Side-chain replacements in a minibinder against a Paenibacillus GIY-YIG domain-containing protein

The starting design was an 82-residue, three-helix minibinder that sat with its second helix across a largely helical face of a GIY-YIG domain-containing protein from Paenibacillus.

Target sequence: MKNTEQRKALVEQYQDRKREMGVYRIVHVTTNRSFIGSSINLDAAWNLQRFGLNMGNHPCVRLQAAWKLDGEAAFRYETVELLKTGDDVKYDYKDHQLLPEHERRSITKQYKKDLAKLEETCIELERQAGAELFND

Starting binder: DKLKYFIKMFEKMLEIYEEIKEDKEVNKKLLMELLDMIDAFKDELEDYMEDSGGDPTKGQKRMAEFLMEKARFIEFLIAIKR

Structure prediction before any mutation:
Amino acid sequence: MKNTEQRKALVEQYQDRKREMGVYRIVHVTTNRSFIGSSINLDAAWNLQRFGLNMGNHPCVRLQAAWKLDGEAAFRYETVELLKTGDDVKYDYKDHQLLPEHERRSITKQYKKDLAKLEETCIELERQAGAELFND
Amino acid sequence: DKLKYFIKMFEKMLEIYEEIKEDKEVNKKLLMELLDMIDAFKDELEDYMEDSGGDPTKGQKRMAEFLMEKARFIEFLIAIKR
């Protein structure tokens, strides 16, 4: 198989996969201290968080400081909670790519609002369980 | 500065694309990383351009539009015409 055809097939596979949305945590492995965030694409979120942290540009100052001190290997990434979109798999934000861009953007913005609420709920639950958070 | 962040992110995307383009074998992990970055780049840049609160400026929005067009071009080269 030619490299171009292999690459094209992988890109198509990537574009067809369902993207899970939800809340994640980045855990400092030695202290168990966590950062809680959310994403419309949980599979991609870790790559993006690492990129920002490695650049020194992460909005969470305390997480950024720990990352600079201990490095990427001191952290792990895990899913906390998926955003429930009902039983209709057509509401993955990618499923709307045939709509006018403005309508697709409106749907994505609603998911981001829902994720922000879920994130706040997850943060509060972690605090109630006694977790130490970088968010604080 | 958010625009500097996007410029650096685009530079990284281009770096990964050039490595994939030159590889003798398909590096699936690197390709998936690039596709993840492109997807997030477009989404975050759209949010940046739609901010109506006076941040970013009109000049910054124009640069963001350039970056968006460049990202869509890389995506096009990877997905369809390569």

In helix 1, binder Y5, K8, M9 and K12 covered a patch around target F51 and M55. In helix 2, L31, M32 and L35 lay along target L10, V11 and Y14. Binder D36 and D39 paired with target R17 and R19, and D43, E46, D47 and E50 faced target R104, R105, K109 and K112. All structures and binding changes described here were computational predictions, not experimental observations.

Each round modified the best design so far, called the incumbent. Replacements always refer to the binder.

1. D39N, I78L and I80L gave a far poorer predicted binder than the starting design. No reliable placement on the target emerged. D39 had formed a salt bridge with target R19, which neutral asparagine cannot do, whereas the two isoleucines had made little or no contact. The lost charge was thus a plausible cause.

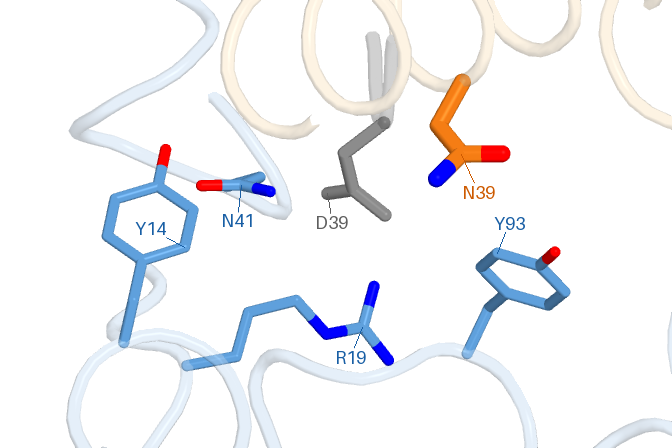
D39N with target Y14, R19, N41 and Y93; in the close-ups, old side chains are gray, new ones orange and target residues blue. The close-ups each come from a single predicted structure, whose polar contacts are dashed; the description keeps to bonds found in a majority of the models.

2. K8F, I20D and L35W were expected to hurt greatly, and left the binding mode uncertain. The original residues had rested against target M55, R7 and the V11/Y14 pair, respectively. Tryptophan may have been too large for the last of these sites, although the other replacements could also have contributed.

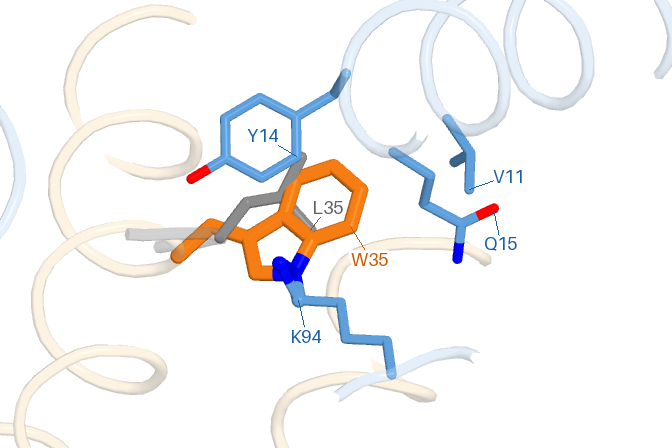
L35W beside target V11, Y14, Q15 and K94.

3. With E25N, L35Y and A79V, the design was far inferior by the score. Again the complex could not be modelled with confidence. E25 and A79 had only grazed the target, so suspicion fell on putting a large, polar-tipped ring where L35 had met target V11 and Y14.

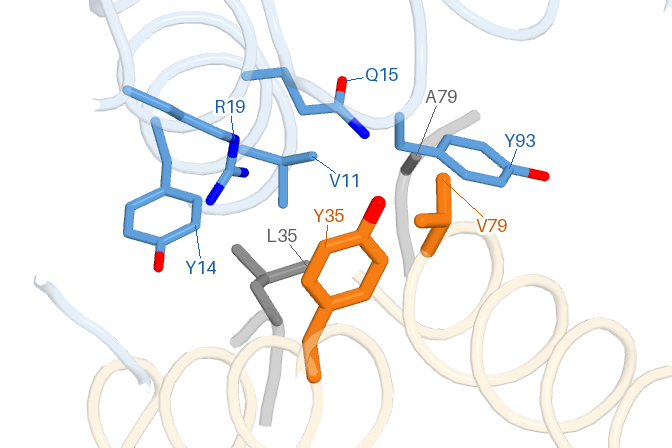
L35Y and A79V with target V11, Y14, Q15, R19 and Y93.

4. The design bearing K24D and A79M was predicted to bind more tightly and became the incumbent. In the loop after helix 1, a backbone hydrogen bond to target N3 gave way to a salt bridge between D24 and target K2. In helix 3, the long, flexible M79 reached target V11 and Y93, filling space that alanine had left. Either replacement could have supplied the gain, and both were carried forward.

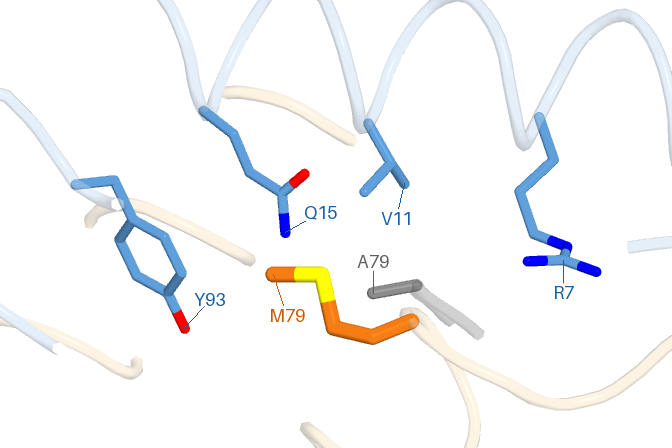
A79M among target R7, V11, Q15 and Y93.

5. D24T, E33Y and D43Y made a much poorer predicted binder, with no dependable docking. E33 had lacked a steady partner, but the other replacements removed the acids that paired with target K2, R105 and K112. Losing charge complementarity at two separate sites was a likely explanation.

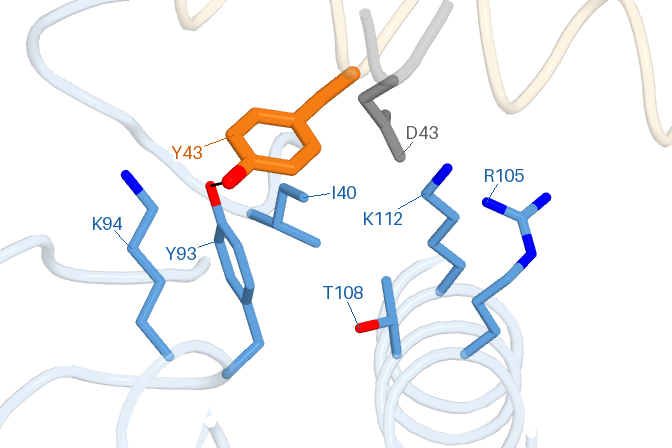
D43Y near target I40, Y93, K94, R105, T108 and K112.

6. D36Q with K81P was inferior by the score. In helix 2, Q36 stayed against target Y14 and A44 and hydrogen-bonded to N47, but lost the aspartate's salt bridge to R17 and hydrogen bonds to Y14 and N41. In the binder's tail, P81 touched target T4 and gave up a backbone hydrogen bond to R7. Either loss could have mattered.

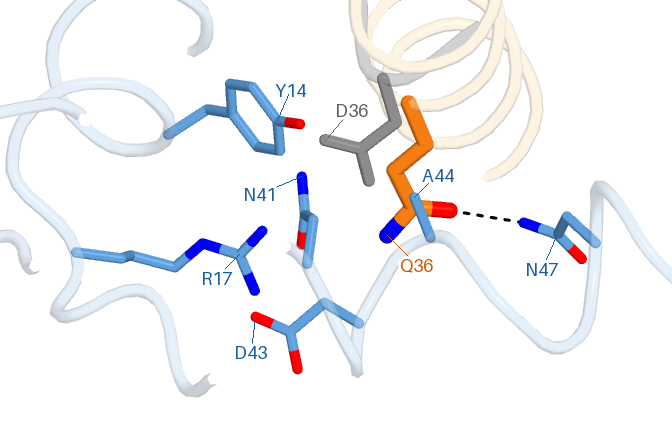
D36Q with target Y14, R17, N41, D43, A44 and N47.

7. Predicted binding was far weaker with D39W, D43Y and K81E. The two rings found target neighbors, including I40, and both hydrogen-bonded to target D92, while E81 kept the backbone bond to target R7. The added surface apparently could not repay the lost salt bridges to target R19, R105 and K112.

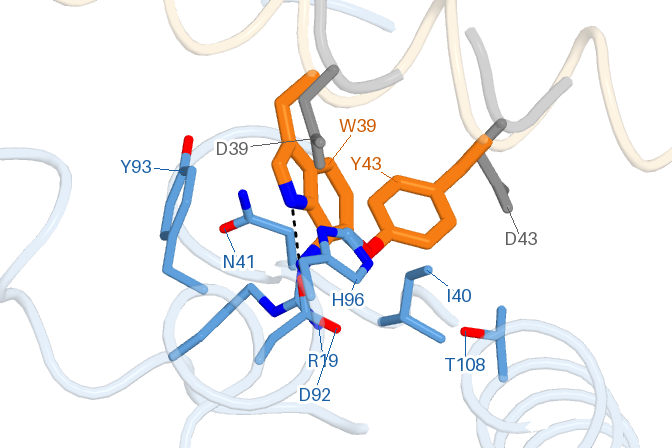
D43Y and D39W among target R19, I40, N41, D92, Y93, H96 and T108.

8. Y5K and D24E were expected to hurt. The tyrosine had covered target F51, M55 and N57, whereas lysine only brushed N57. E24 kept its negative charge but lost the salt bridge to target K2, suggesting that side-chain length mattered there too.

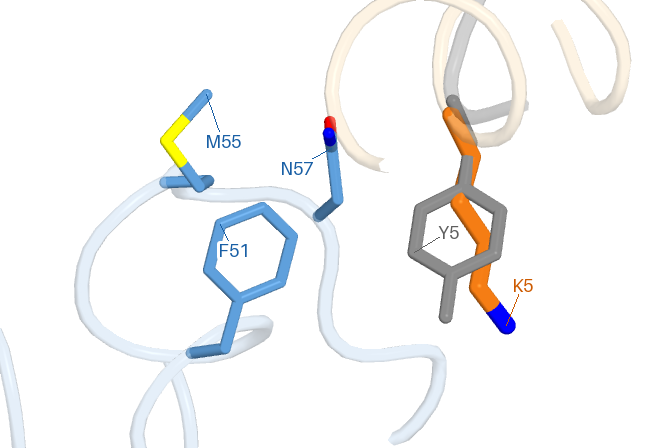
Y5K beside target F51, M55 and N57.

9. The combination of K8R, D43K and I78L was a poorer predicted binder. R8 still lay against target M55, and L78 kept the backbone bond to target R7 but left M1. K43 traded salt bridges with target R105 and K112 for one with D92, and came close to the like-charged R19. This reversal in a basic region probably cost the most.

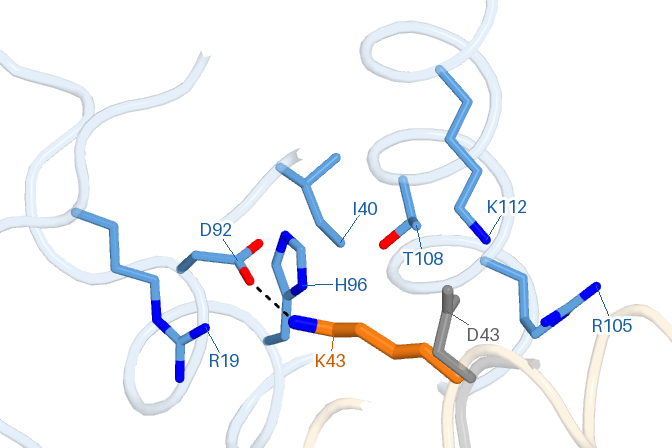
D43K with target R19, I40, D92, H96, R105, T108 and K112.

10. M32F, L35F and I78L left the score essentially unchanged, and the incumbent stood. F32 added target Q13 to its contacts with L10 and Y14, and F35 lay against target V11 and Y14. Binder M37 and M79 lost contact with target F51 and V11, respectively, perhaps offsetting the gains. Position 35 thus appeared to tolerate phenylalanine, unlike the larger, more polar rings tried earlier in other combinations.

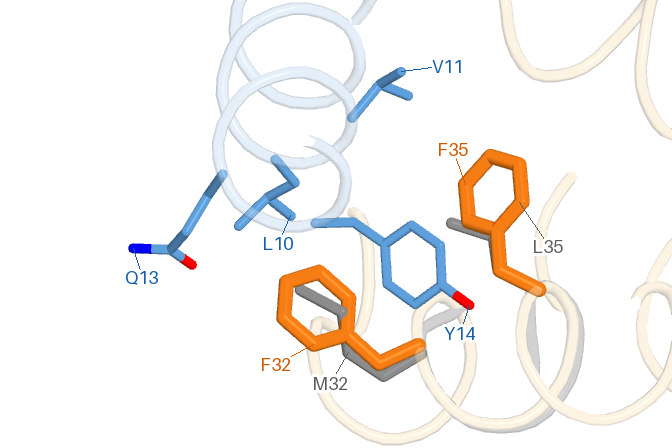
M32F and L35F along target L10, V11, Q13 and Y14.

11. With D36A and K42M, the binder was predicted to bind more weakly. A36 made backbone hydrogen bonds to target Y14 and N41 but could not pair with R17, and the binder shifted on the target. Position 42 contributed little contact before or after, which again pointed to the missing aspartate.

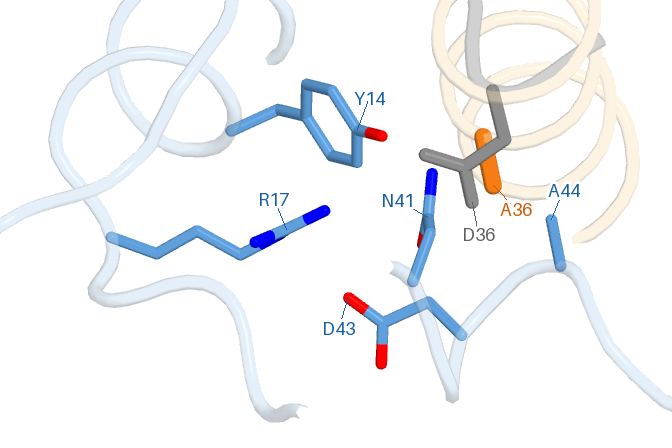
D36A with target Y14, R17, N41, D43 and A44.

12. K8R, M9F and D39Q were far inferior by the score and yielded no trustworthy complex. Glutamine removed the charge facing target R19, as asparagine had in round 1. The bulkier F9 might also have disturbed the fit at target F51.

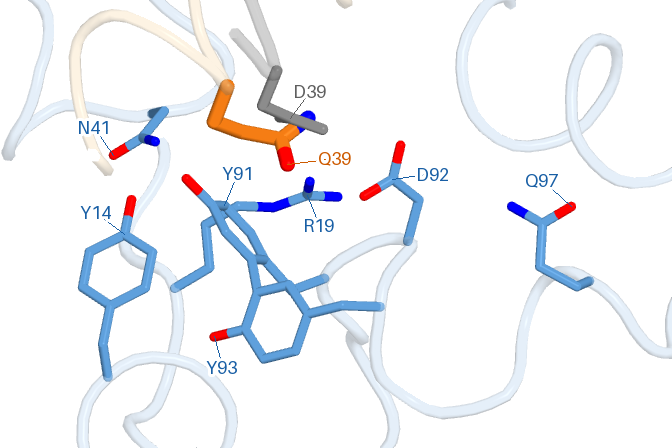
D39Q near target Y14, R19, N41, Y91, D92, Y93 and Q97.

13. E33I, A40Y and K58E were expected to hurt substantially. Y40 touched target L48 just as alanine had, I33 scarcely reached target N47, and position 58 stayed out of contact. Crowding by the tyrosine was conceivable, but the contacts did not explain so large a drop.

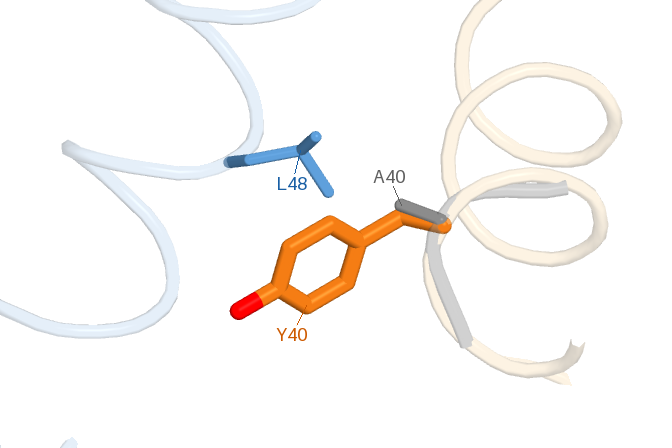
A40Y next to target L48.

14. A much poorer predicted binder resulted from E75H and R82F. In helix 3, the hydrogen bond from position 75 moved from target Y93 to Y14. The terminal F82 relieved a like-charge approach to target K8 and settled against R7. Binder V26 and L35 lost backbone bonds to target Q6 and Y14, but the size of the decline remained largely unexplained.

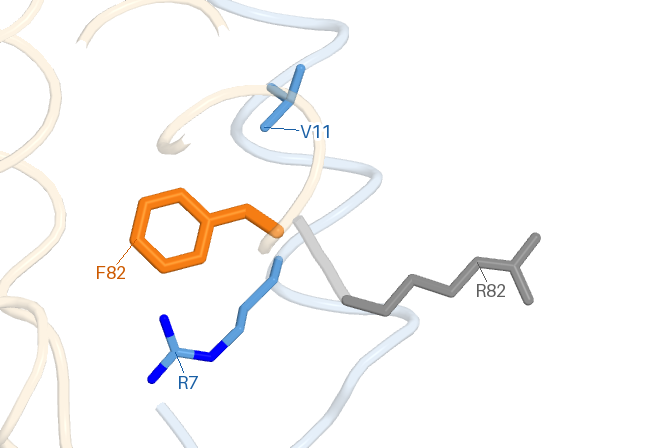
R82F with target R7 and V11, the old binder superimposed on the new pose.

15. Y5H, D39W and E50Q were predicted to weaken binding sharply, and no convincing arrangement was found. They shrank the ring covering target F51 and M55 and removed the acids facing target R19, R105 and K109. Any of these changes could have contributed.

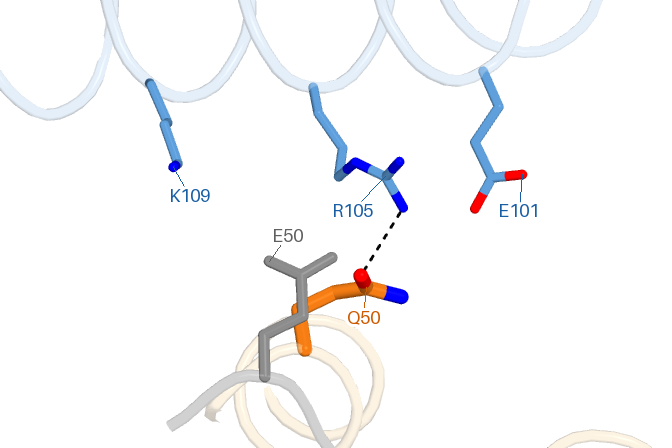
E50Q facing target E101, R105 and K109.

16. V26A with D36S proved far inferior by the score. Valine had nestled against target Q6, R7 and L10, whereas alanine made no lasting contact. S36 hydrogen-bonded to target N47 but lost Y14, R17 and N41. Shortening both side chains seemed to loosen two anchors at once.

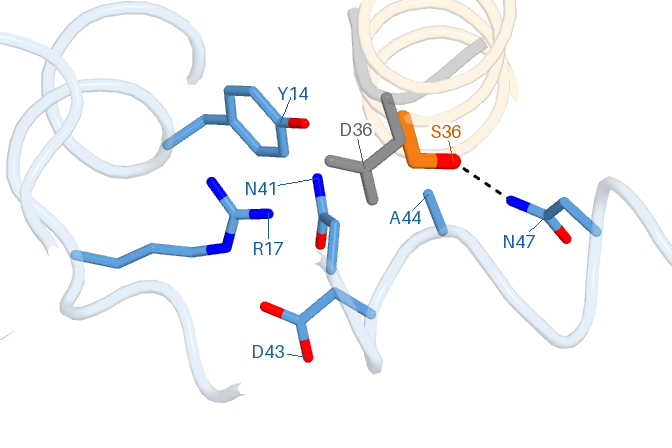
D36S with target Y14, R17, N41, D43, A44 and N47.

17. V26P, M32F and E46Y produced a better predicted binder, which became the incumbent. P26, which probably stiffened the loop, lay against target M1, R7 and L10, while binder Y17 and K21 gained hydrogen bonds to the target's N-terminal backbone. Y46 gave up salt bridges to target R104 and R105 but stayed against R105, and turned a like-charge approach to E101 into a hydrogen bond. F32 made the same contacts as in round 10, which had brought no net gain. All three were carried forward, though their separate contributions were unresolved.

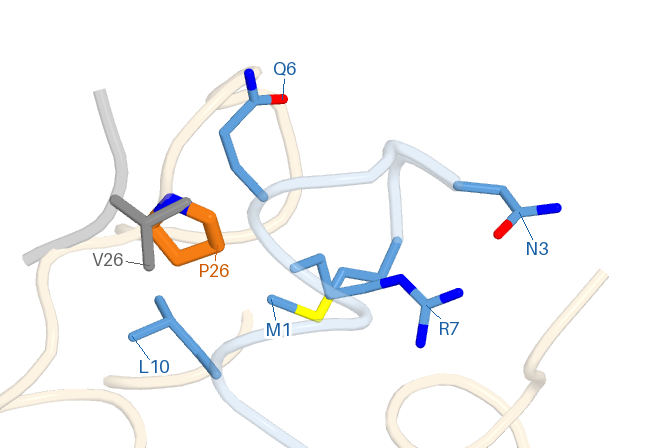
V26P among target M1, N3, Q6, R7 and L10.

18. D36Q and D39E were expected to hurt. E39 preserved the salt bridge to target R19 and added a hydrogen bond to Y14. Q36, however, lost the pairing with target R17 and the hydrogen bonds to Y14 and N41, making it the likelier cause, as in round 6.

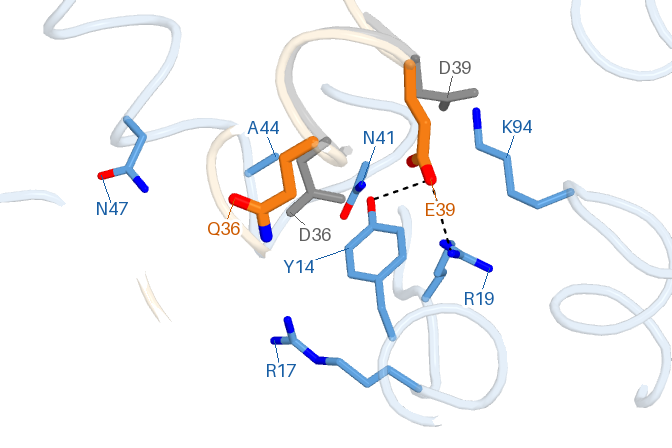
D36Q and D39E with target Y14, R17, R19, N41, A44, N47 and K94.

The best design overall came from round 17 and carried K24D, V26P, M32F, E46Y and A79M. It was far superior to the starting design by the score, and its interface was modelled with confidence.

Final binder: DKLKYFIKMFEKMLEIYEEIKEDDEPNKKLLFELLDMIDAFKDELYDYMEDSGGDPTKGQKRMAEFLMEKARFIEFLIMIKR

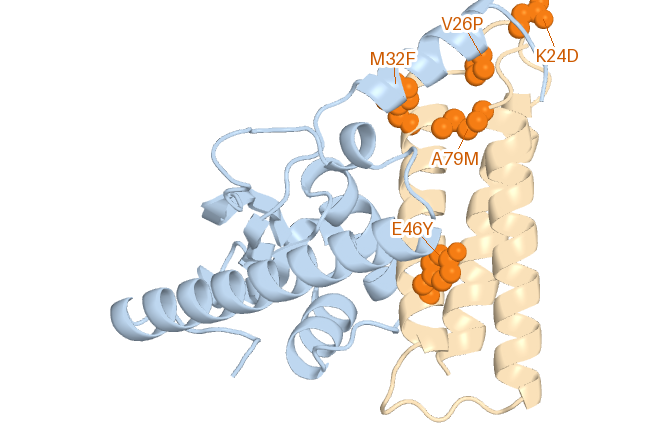
The final complex, with the target in pale blue, the binder in pale orange and side chains that differ from the start as orange spheres.

The predictions favored a binder with acids facing the target's basic residues: D36 at target R17, D39 at R19, D43 and D47 at K112, E50 at R105 and K109, and D24 at K2. Position 46, beside the acidic target E101, was the exception and accommodated tyrosine. Nonpolar surface was favored around these charges, with binder Y5 and M9 over target F51, P26, L31, F32 and L35 along the target's first helix, and M79 at target V11.

The predictions argued against replacing D36, neutralizing D39, or making position 43 aromatic or basic. Tryptophan or tyrosine at 35, tyrosine at 40 and alanine at 26 also appeared only in much poorer predicted binders. Because every round combined replacements, these preferences were inferences, firmest at positions 36, 39 and 43, where the pattern recurred.